Engineer: The target is DUF4402 domain-containing protein: MTPYLRTICLLLWLAACGGSGGGGGGIDPRLTRLDIYEAQKLRVLGDPGAGVMGMDMTADDSVPTTGALSLAGFATLRIEIGTDPLVLFGDADLQIDFDTSAAQGAVTNVFGARAGADIADYGGVIDLQSTAVGQDMPLTYAGELSGAGQTLGFAGVMTGVLLGNPVSAFAGGDLEAQVDHDGTIRDGTVVIALEAVSP

The starting nanobody, numbered sequentially along its chain, is: EVQLVESGGGLVQAGGFLRLSCELRGSYYFTPPVAWFRQAPGKEREFVAGMRRSTYYAEFVKGRFTISRDNAKSTVYLQMSSLKPEDTAIYFCARSDYSLDVRLEENLDYWGRGTQVTVSS

Modelled complex:
Amino acid sequence: MTPYLRTICLLLWLAACGGSGGGGGGIDPRLTRLDIYEAQKLRVLGDPGAGVMGMDMTADDSVPTTGALSLAGFATLRIEIGTDPLVLFGDADLQIDFDTSAAQGAVTNVFGARAGADIADYGGVIDLQSTAVGQDMPLTYAGELSGAGQTLGFAGVMTGVLLGNPVSAFAGGDLEAQVDHDGTIRDGTVVIALEAVSP
Amino acid sequence: EVQLVESGGGLVQAGGFLRLSCELRGSYYFTPPVAWFRQAPGKEREFVAGMRRSTYYAEFVKGRFTISRDNAKSTVYLQMSSLKPEDTAIYFCARSDYSLDVRLEENLDYWGRGTQVTVSS
């Protein structure tokens, strides 16, 4: 009998999400980051499986044609390794220049684990770029992460959408990602949720 | 809630055509992998057509069925032509939240309730 876990929250390894049943003196700061990411996920993306709505898409005629916007949030990176996914989380940012129709940003401070493994930090950066700012905003991502004795190469284009009226958030996703895992191409999922940062 | 709602099934004569629709309800900011499966009475559910980066078809429907989507309407279609009595089944729409092979039933996270297609001779 093969158990399958198909519909779970973005914070998969937290599913064990029940958190630790054991008491501890110190709290791993990465667990605090996950709480922040989960709250942000619920604000931006909602929880469709639980009927919680995310933010509305920015109307096409409400997309700014001038000015700039700074956004910050998180990324979730999932790599399918047989039946045991590797799930990673990181900080993400994006700077959008509506005057030039360009955006750039990065995914940094990545950490995560496979089910049942200890959490590890992953070094490296995934760069984010766009030259087509609009209601639908494809976002090119590329970079290499390394940690827990492995190297992960990311390169692709995610679907991206501006959220809010006026615009105040961004959601991006590539549910058909291909990840170079130590020279083996594996299926992956990349999701980004960002909110505007007050100057 | 995530809901997949199929429609467009019915009774059709052999050689006829139908267009099945699957409305993807809920917050869908990204294009998910999707598939159609079918189940005839007394048989296992089987893959019919799927869509990720490319389209995929079971051998028994190649050239007769076409999967497509309209992202503005959050709807997936299965255009069925040259229908045969052996196409009689309940047709299910499904989607995955992850980058998985949609031809494998265990990789689909959400399923519709199905729509009956009956092809008479």

Analyst: All structures and binding effects here come from computation, not measurement.

Engineer: What does S99Y do? In CDR3, Ser99 hydrogen-bonds with the target's Leu175, Gly188 and Thr189 and rests against Glu176 and Asp187.

Analyst: The swap is predicted to be deleterious, and no reliable binding pose emerges. Serine probably fits a tight polar niche that cannot hold an aromatic ring.

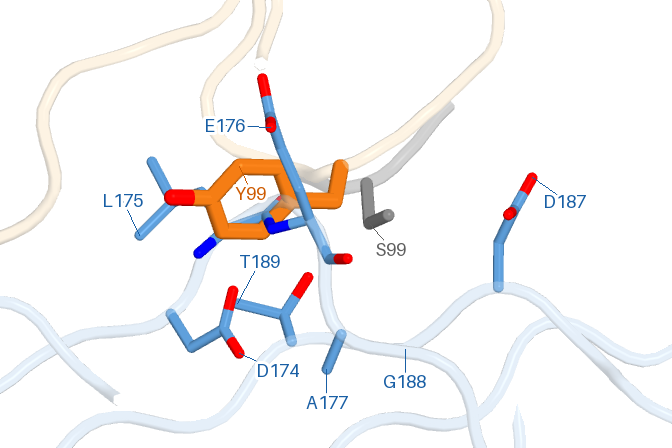
S99Y is overlaid on the earlier pose, with the old side chain gray, the new one orange, and target residues including Leu175, Gly188 and Thr189 blue. These views use one predicted model apiece and draw its polar contacts as dashes; the text follows the consensus of the predictions, so the two can differ.

Engineer: And R52S? Arg52 in CDR2 forms a salt bridge with the target's Asp187.

Analyst: That is also predicted to be deleterious, leaving the nanobody's placement uncertain. Serine is short and uncharged, so the likely cost is the salt bridge.

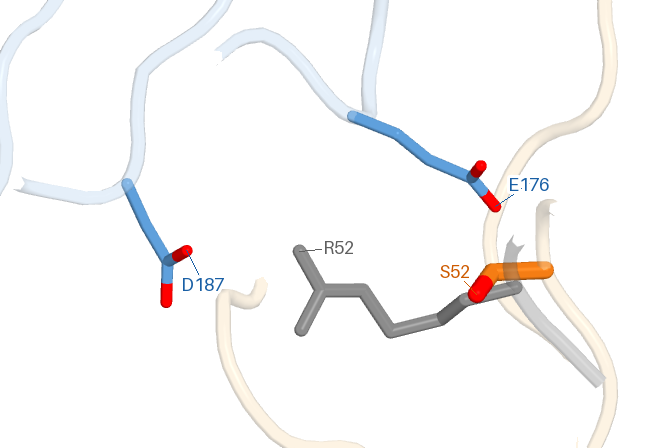
R52S is overlaid on the earlier pose beside target Glu176 and Asp187.

Engineer: What about Y29Q+P33H+E106M? In CDR1, Tyr29 lies against target Leu45, Val161 and Leu163 and hydrogen-bonds to the Met55 backbone, while Pro33 meets target Leu175. Glu106 in CDR3 has no consistent partner.

Analyst: Together they are predicted to be deleterious, with no dependable pose. Putting polar groups against hydrophobic surface may hurt, but no single swap can be blamed.

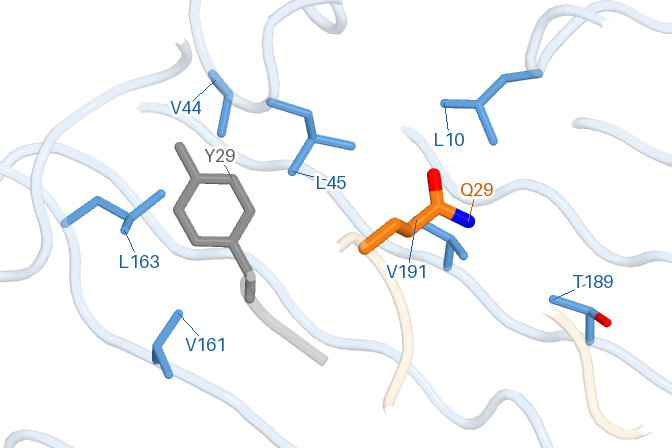
Y29Q is superimposed on the earlier pose near target Leu45, Val161 and Leu163.

Engineer: How does Y29L fare alone, changing the tyrosine on that same hydrophobic patch?

Analyst: The prediction is deleterious, so the starting design remains the incumbent. The binding geometry is unresolved. Leucine lacks tyrosine's reach and hydroxyl, which may matter in this version of the interface.

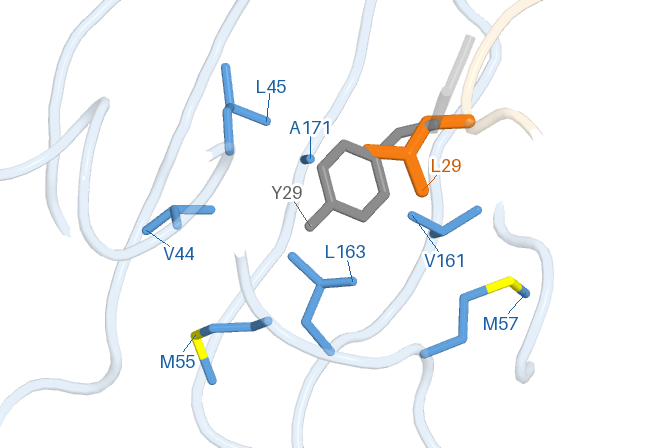
Y29L is shown with target Leu45, Met55, Val161 and Leu163.

Engineer: Take T31K+R52K. Thr31 in CDR1 only grazes target Leu175, and the binder's Arg52 pairs with target Asp187.

Analyst: This variant is predicted to be strongly beneficial and becomes the incumbent. Lys52 keeps the salt bridge and also leans on target Glu176, while Lys31 brushes target Thr159, Leu175 and Glu176. Extra positive charge plausibly suits this acidic region, though the two contributions cannot be separated.

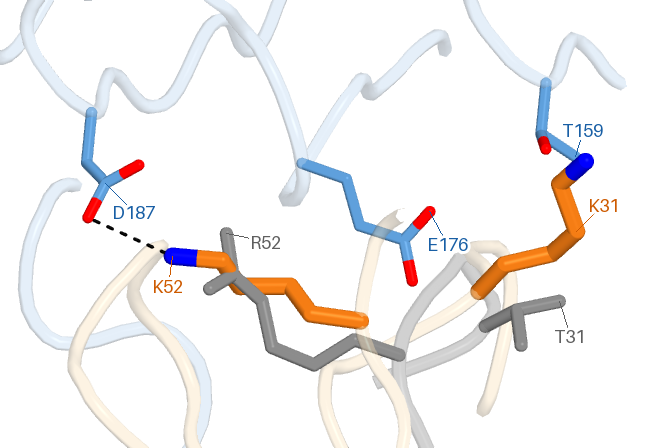
T31K+R52K is shown with target Thr159, Glu176 and Asp187.

Engineer: With those lysines in place, what does Y29L do? Tyr29 now contacts target Leu45, Met57, Val161 and Leu163 and still bonds to the Met55 backbone.

Analyst: Here it is predicted to be neutral, and it is not kept. Leu29 merely skims target Thr159. The binder's Phe30 loses target Val191, while its Arg53 gains a backbone hydrogen bond to target Glu176. The lysine-bearing design seems less dependent on Tyr29.

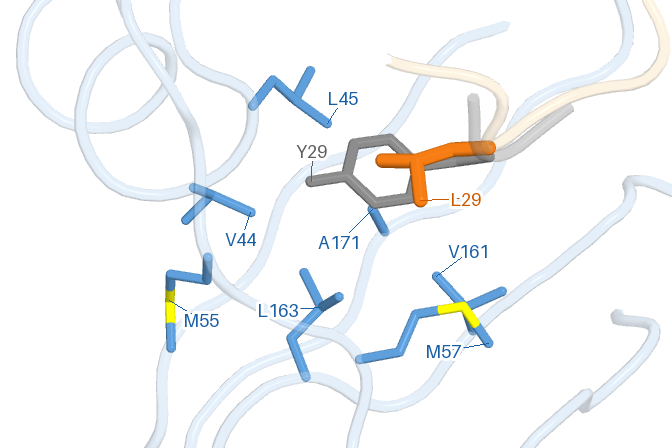
Y29L appears beside target Leu45, Met55, Met57 and Val161.

Engineer: What about S99F+L100D in CDR3? Ser99 sits against target Asp187 and bonds with Gly188 and Thr189, and Leu100 rests on target Glu80.

Analyst: The pair is predicted to be strongly deleterious and yields no trustworthy pose. Phenylalanine may crowd the serine's niche, and aspartate may repel target Glu80.

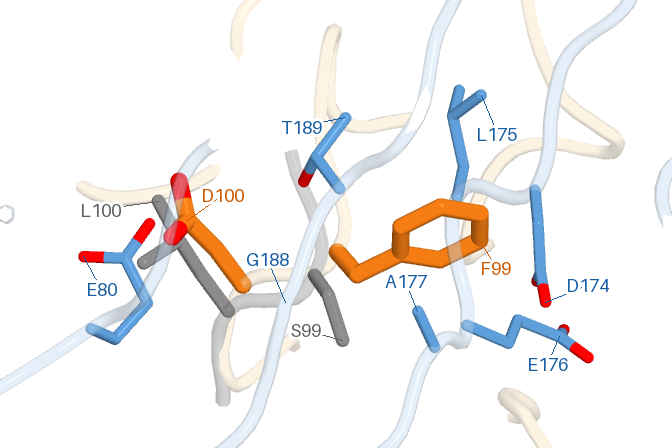
S99F+L100D is overlaid on the earlier pose near target Glu80, Gly188 and Thr189.

Engineer: And F30L+S99E? Besides that serine, it changes Phe30 in CDR1, which covers target Ala171, Gly172, Gly173, Leu175 and Val191.

Analyst: A strongly deleterious effect is predicted, without a settled pose. A flat ring probably covers the glycine-rich surface better than leucine, and glutamate would bring negative charge near target Asp187. Either could be responsible.

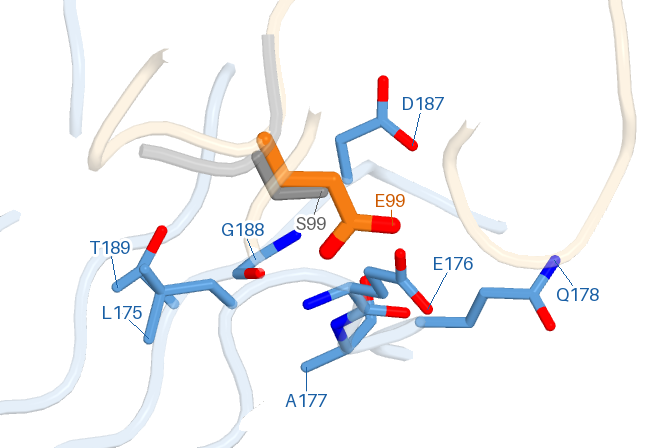
S99E is superimposed on the earlier pose beside target Glu176, Asp187 and Gly188.

Engineer: What happens with Y29H? The incumbent's Tyr29 still occupies the target's Leu45, Met57, Val161 and Leu163 patch, bonded to the Met55 backbone.

Analyst: Histidine is predicted to be beneficial and is carried forward. It only lightly touches target Met57, Thr159 and Val161. The binder's Arg53 gains a backbone hydrogen bond to target Glu176, while its Val2, Phe30 and Lys52 lose their packing against target Pro48, Val191 and Glu176, respectively. The contacts don't explain the gain, since the neutral leucine variant makes the same new bond.

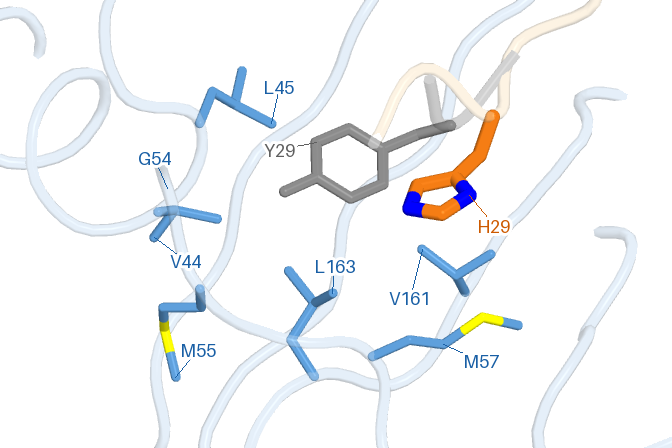
Y29H is shown with target Leu45, Met55, Met57 and Val161.

Engineer: Consider K52F+Y98M. Lys52 holds the salt bridge to target Asp187, and Tyr98 in CDR3 lies against target Arg78.

Analyst: That combination is predicted to be strongly deleterious, and its placement is unclear. Phenylalanine cannot form the salt bridge, echoing R52S, but losing the binder's Tyr98 ring could matter too.

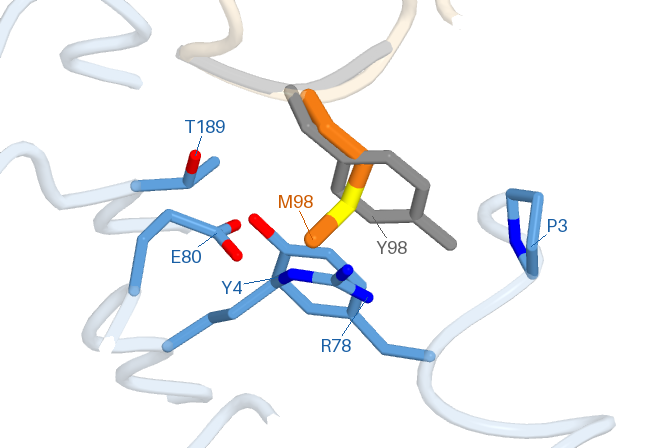
Y98M is overlaid on the earlier pose near target Arg78, Glu80 and Thr189.

Engineer: What about Y98S alone, changing only the residue against target Arg78?

Analyst: By itself it is predicted to be strongly deleterious, with no reliable pose. Aromatic rings pair well with arginine's flat, charged end, and this incumbent may depend on that support.

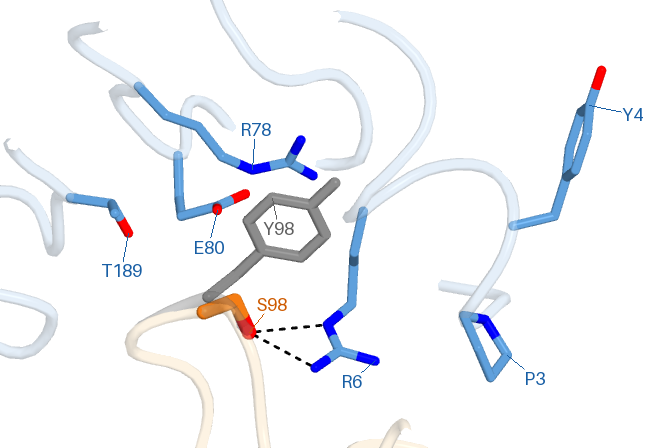
Y98S appears with target Pro3, Arg78 and Glu80.

Engineer: How about Y28A+P32L+R53I? In CDR1, Tyr28 has no stable contact and Pro32 grazes target Leu175. Arg53 in CDR2 hydrogen-bonds with target Glu176 and Ala177, touches Gln178 and forms a salt bridge with Asp187.

Analyst: The prediction is strongly deleterious, with no convincing arrangement of the complex. Isoleucine cannot reproduce arginine's polar side-chain contacts, a plausible cause, although the CDR1 swaps could also alter that loop's shape.

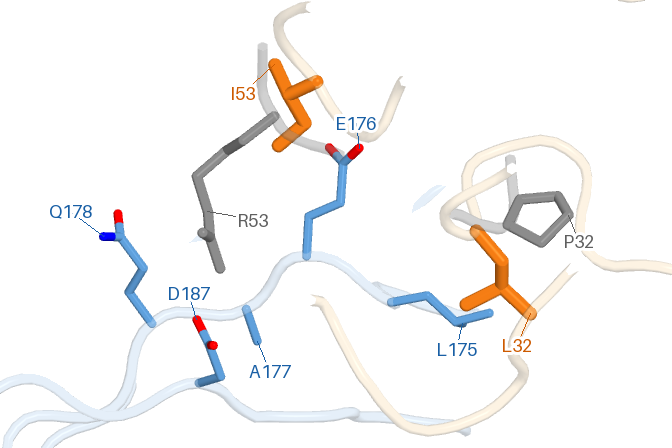
P32L+R53I is superimposed on the earlier pose beside target Leu175, Glu176, Gln178 and Asp187.

Engineer: And H29Y+D97S+Y98E? His29 skims target Met57, Thr159 and Val161. In CDR3, Asp97 meets target Pro3 and Tyr98 meets target Arg78.

Analyst: These are predicted to be strongly deleterious, and the pose is uncertain. Glutamate might in principle pair with target Arg78, but nothing here supports that. The variant both removes the Tyr98 ring and undoes a favorable swap, so the cause may be shared.

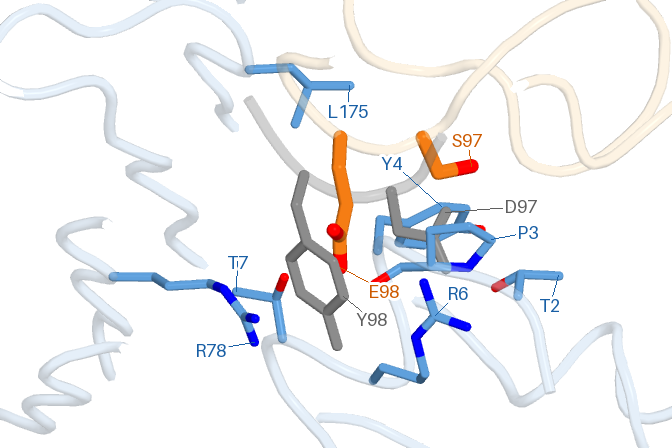
D97S+Y98E is shown with target Pro3, Arg6 and Arg78.

Engineer: What does Y98S+L100A+Y110I do? All are in CDR3, where Tyr98 contacts target Arg78, Leu100 contacts target Glu80, and Tyr110 just reaches target Gly49.

Analyst: This variant is predicted to be beneficial and takes over as the incumbent. The pose shifts. Ser98 brushes target Arg78, Leu175 and Thr189, the Ala100 backbone hydrogen-bonds to target Glu80, and both Ile110 and framework Val2 settle against target Pro48. Lys31 gains a salt bridge with target Glu176. Meanwhile, the binder's Arg53 stops packing against that glutamate, and its Ser99 loses a bond to the target's Leu175 backbone. Since Y98S alone is strongly unfavorable, its companions probably allow a fit that no longer needs the ring.

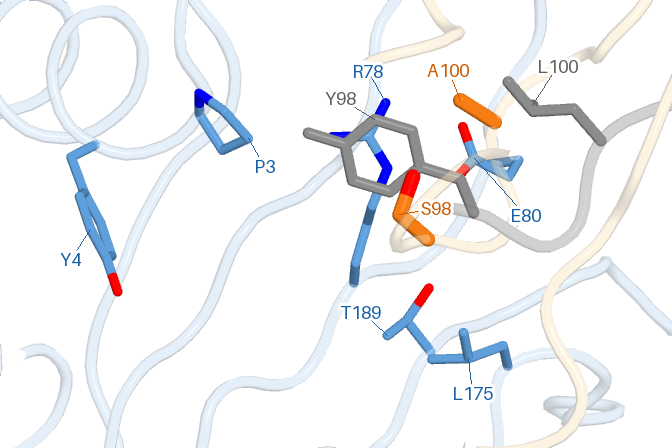
Y98S+L100A is shown with target Arg78, Glu80, Leu175 and Thr189.

Engineer: What about S98R+S99D? Ser98 makes those light contacts around target Arg78. Ser99 now hydrogen-bonds with target Glu80, Gly188 and Thr189 and touches Asp187.

Analyst: A strongly deleterious result is predicted, with no dependable pose. Both swaps risk charge repulsion, arginine from target Arg78 and aspartate from target Glu80 and Asp187.

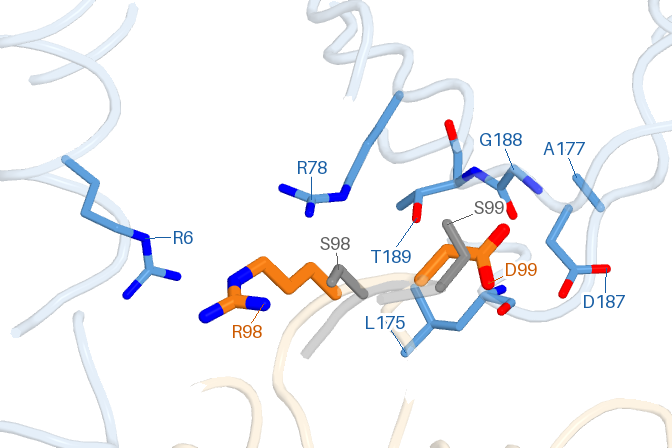
S98R+S99D is overlaid on the earlier pose near target Arg78, Asp187 and Thr189.

Engineer: And S99H alone, within that same hydrogen-bond network?

Analyst: It too is predicted to be strongly deleterious, leaving the binding geometry unresolved. Histidine can form hydrogen bonds, but its ring is probably too large to make them where serine does.

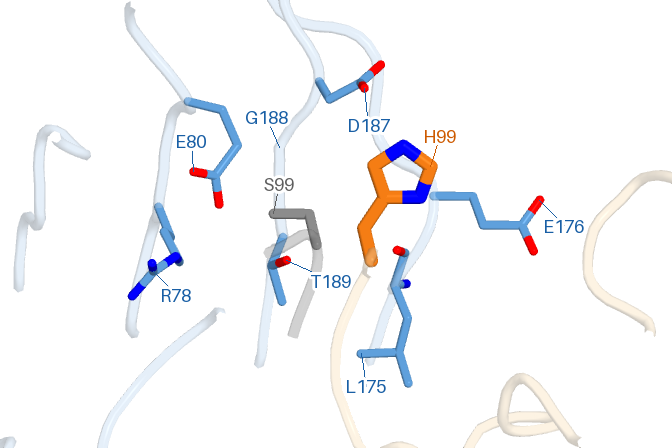
S99H appears with target Glu80, Asp187, Gly188 and Thr189.

Engineer: Which design is best overall?

Analyst: The one carrying Y29H+T31K+R52K+Y98S+L100A+Y110I, a set predicted to be strongly beneficial relative to the start, with a confidently modelled interface: EVQLVESGGGLVQAGGFLRLSCELRGSYHFKPPVAWFRQAPGKEREFVAGMKRSTYYAEFVKGRFTISRDNAKSTVYLQMSSLKPEDTAIYFCARSDSSADVRLEENLDIWGRGTQVTVSS

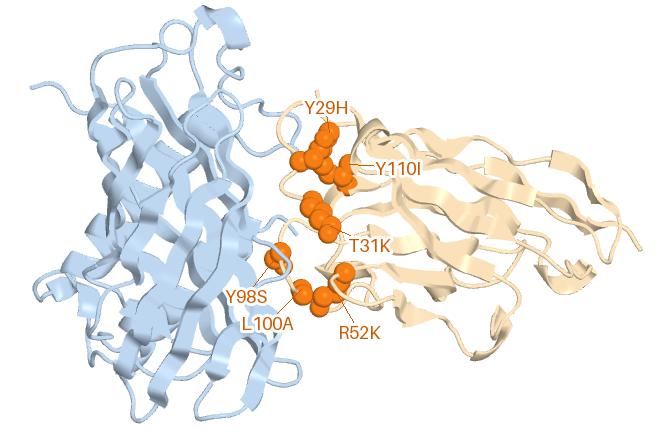
The whole final complex is shown with the target pale blue, the binder pale orange, and side chains that differ from the start as orange spheres.

Engineer: So what does this target want from a binder?

Analyst: The predictions favor a small hydrogen-bonding serine at binder position 99, beside target Glu80, Gly188 and Thr189. They also favor positive charge facing the acidic surface, with the binder's Lys31 at target Glu176, its Lys52 at target Asp187, and its Arg53 bonding to target Glu176 and Gln178.

CDR1 supplies hydrophobic cover. Phe30 spans target Ala171 to Gly173 and joins Pro33 on target Leu175. In the final model, Tyr28 occupies the target's Leu45, Val161 and Leu163 patch, originally held by the binder's Tyr29, where histidine is now preferred. No variant isolates the binder's Tyr28, Phe30, Lys31, Pro33 or Arg53, so their roles are inferred mainly from contacts.

In CDR3, small residues at 98 and 100 are favored as a set with Ile110. The predictions argue against shrinking Tyr98 alone, removing the positive charge at binder position 52, or placing rings, and probably acids, at binder position 99.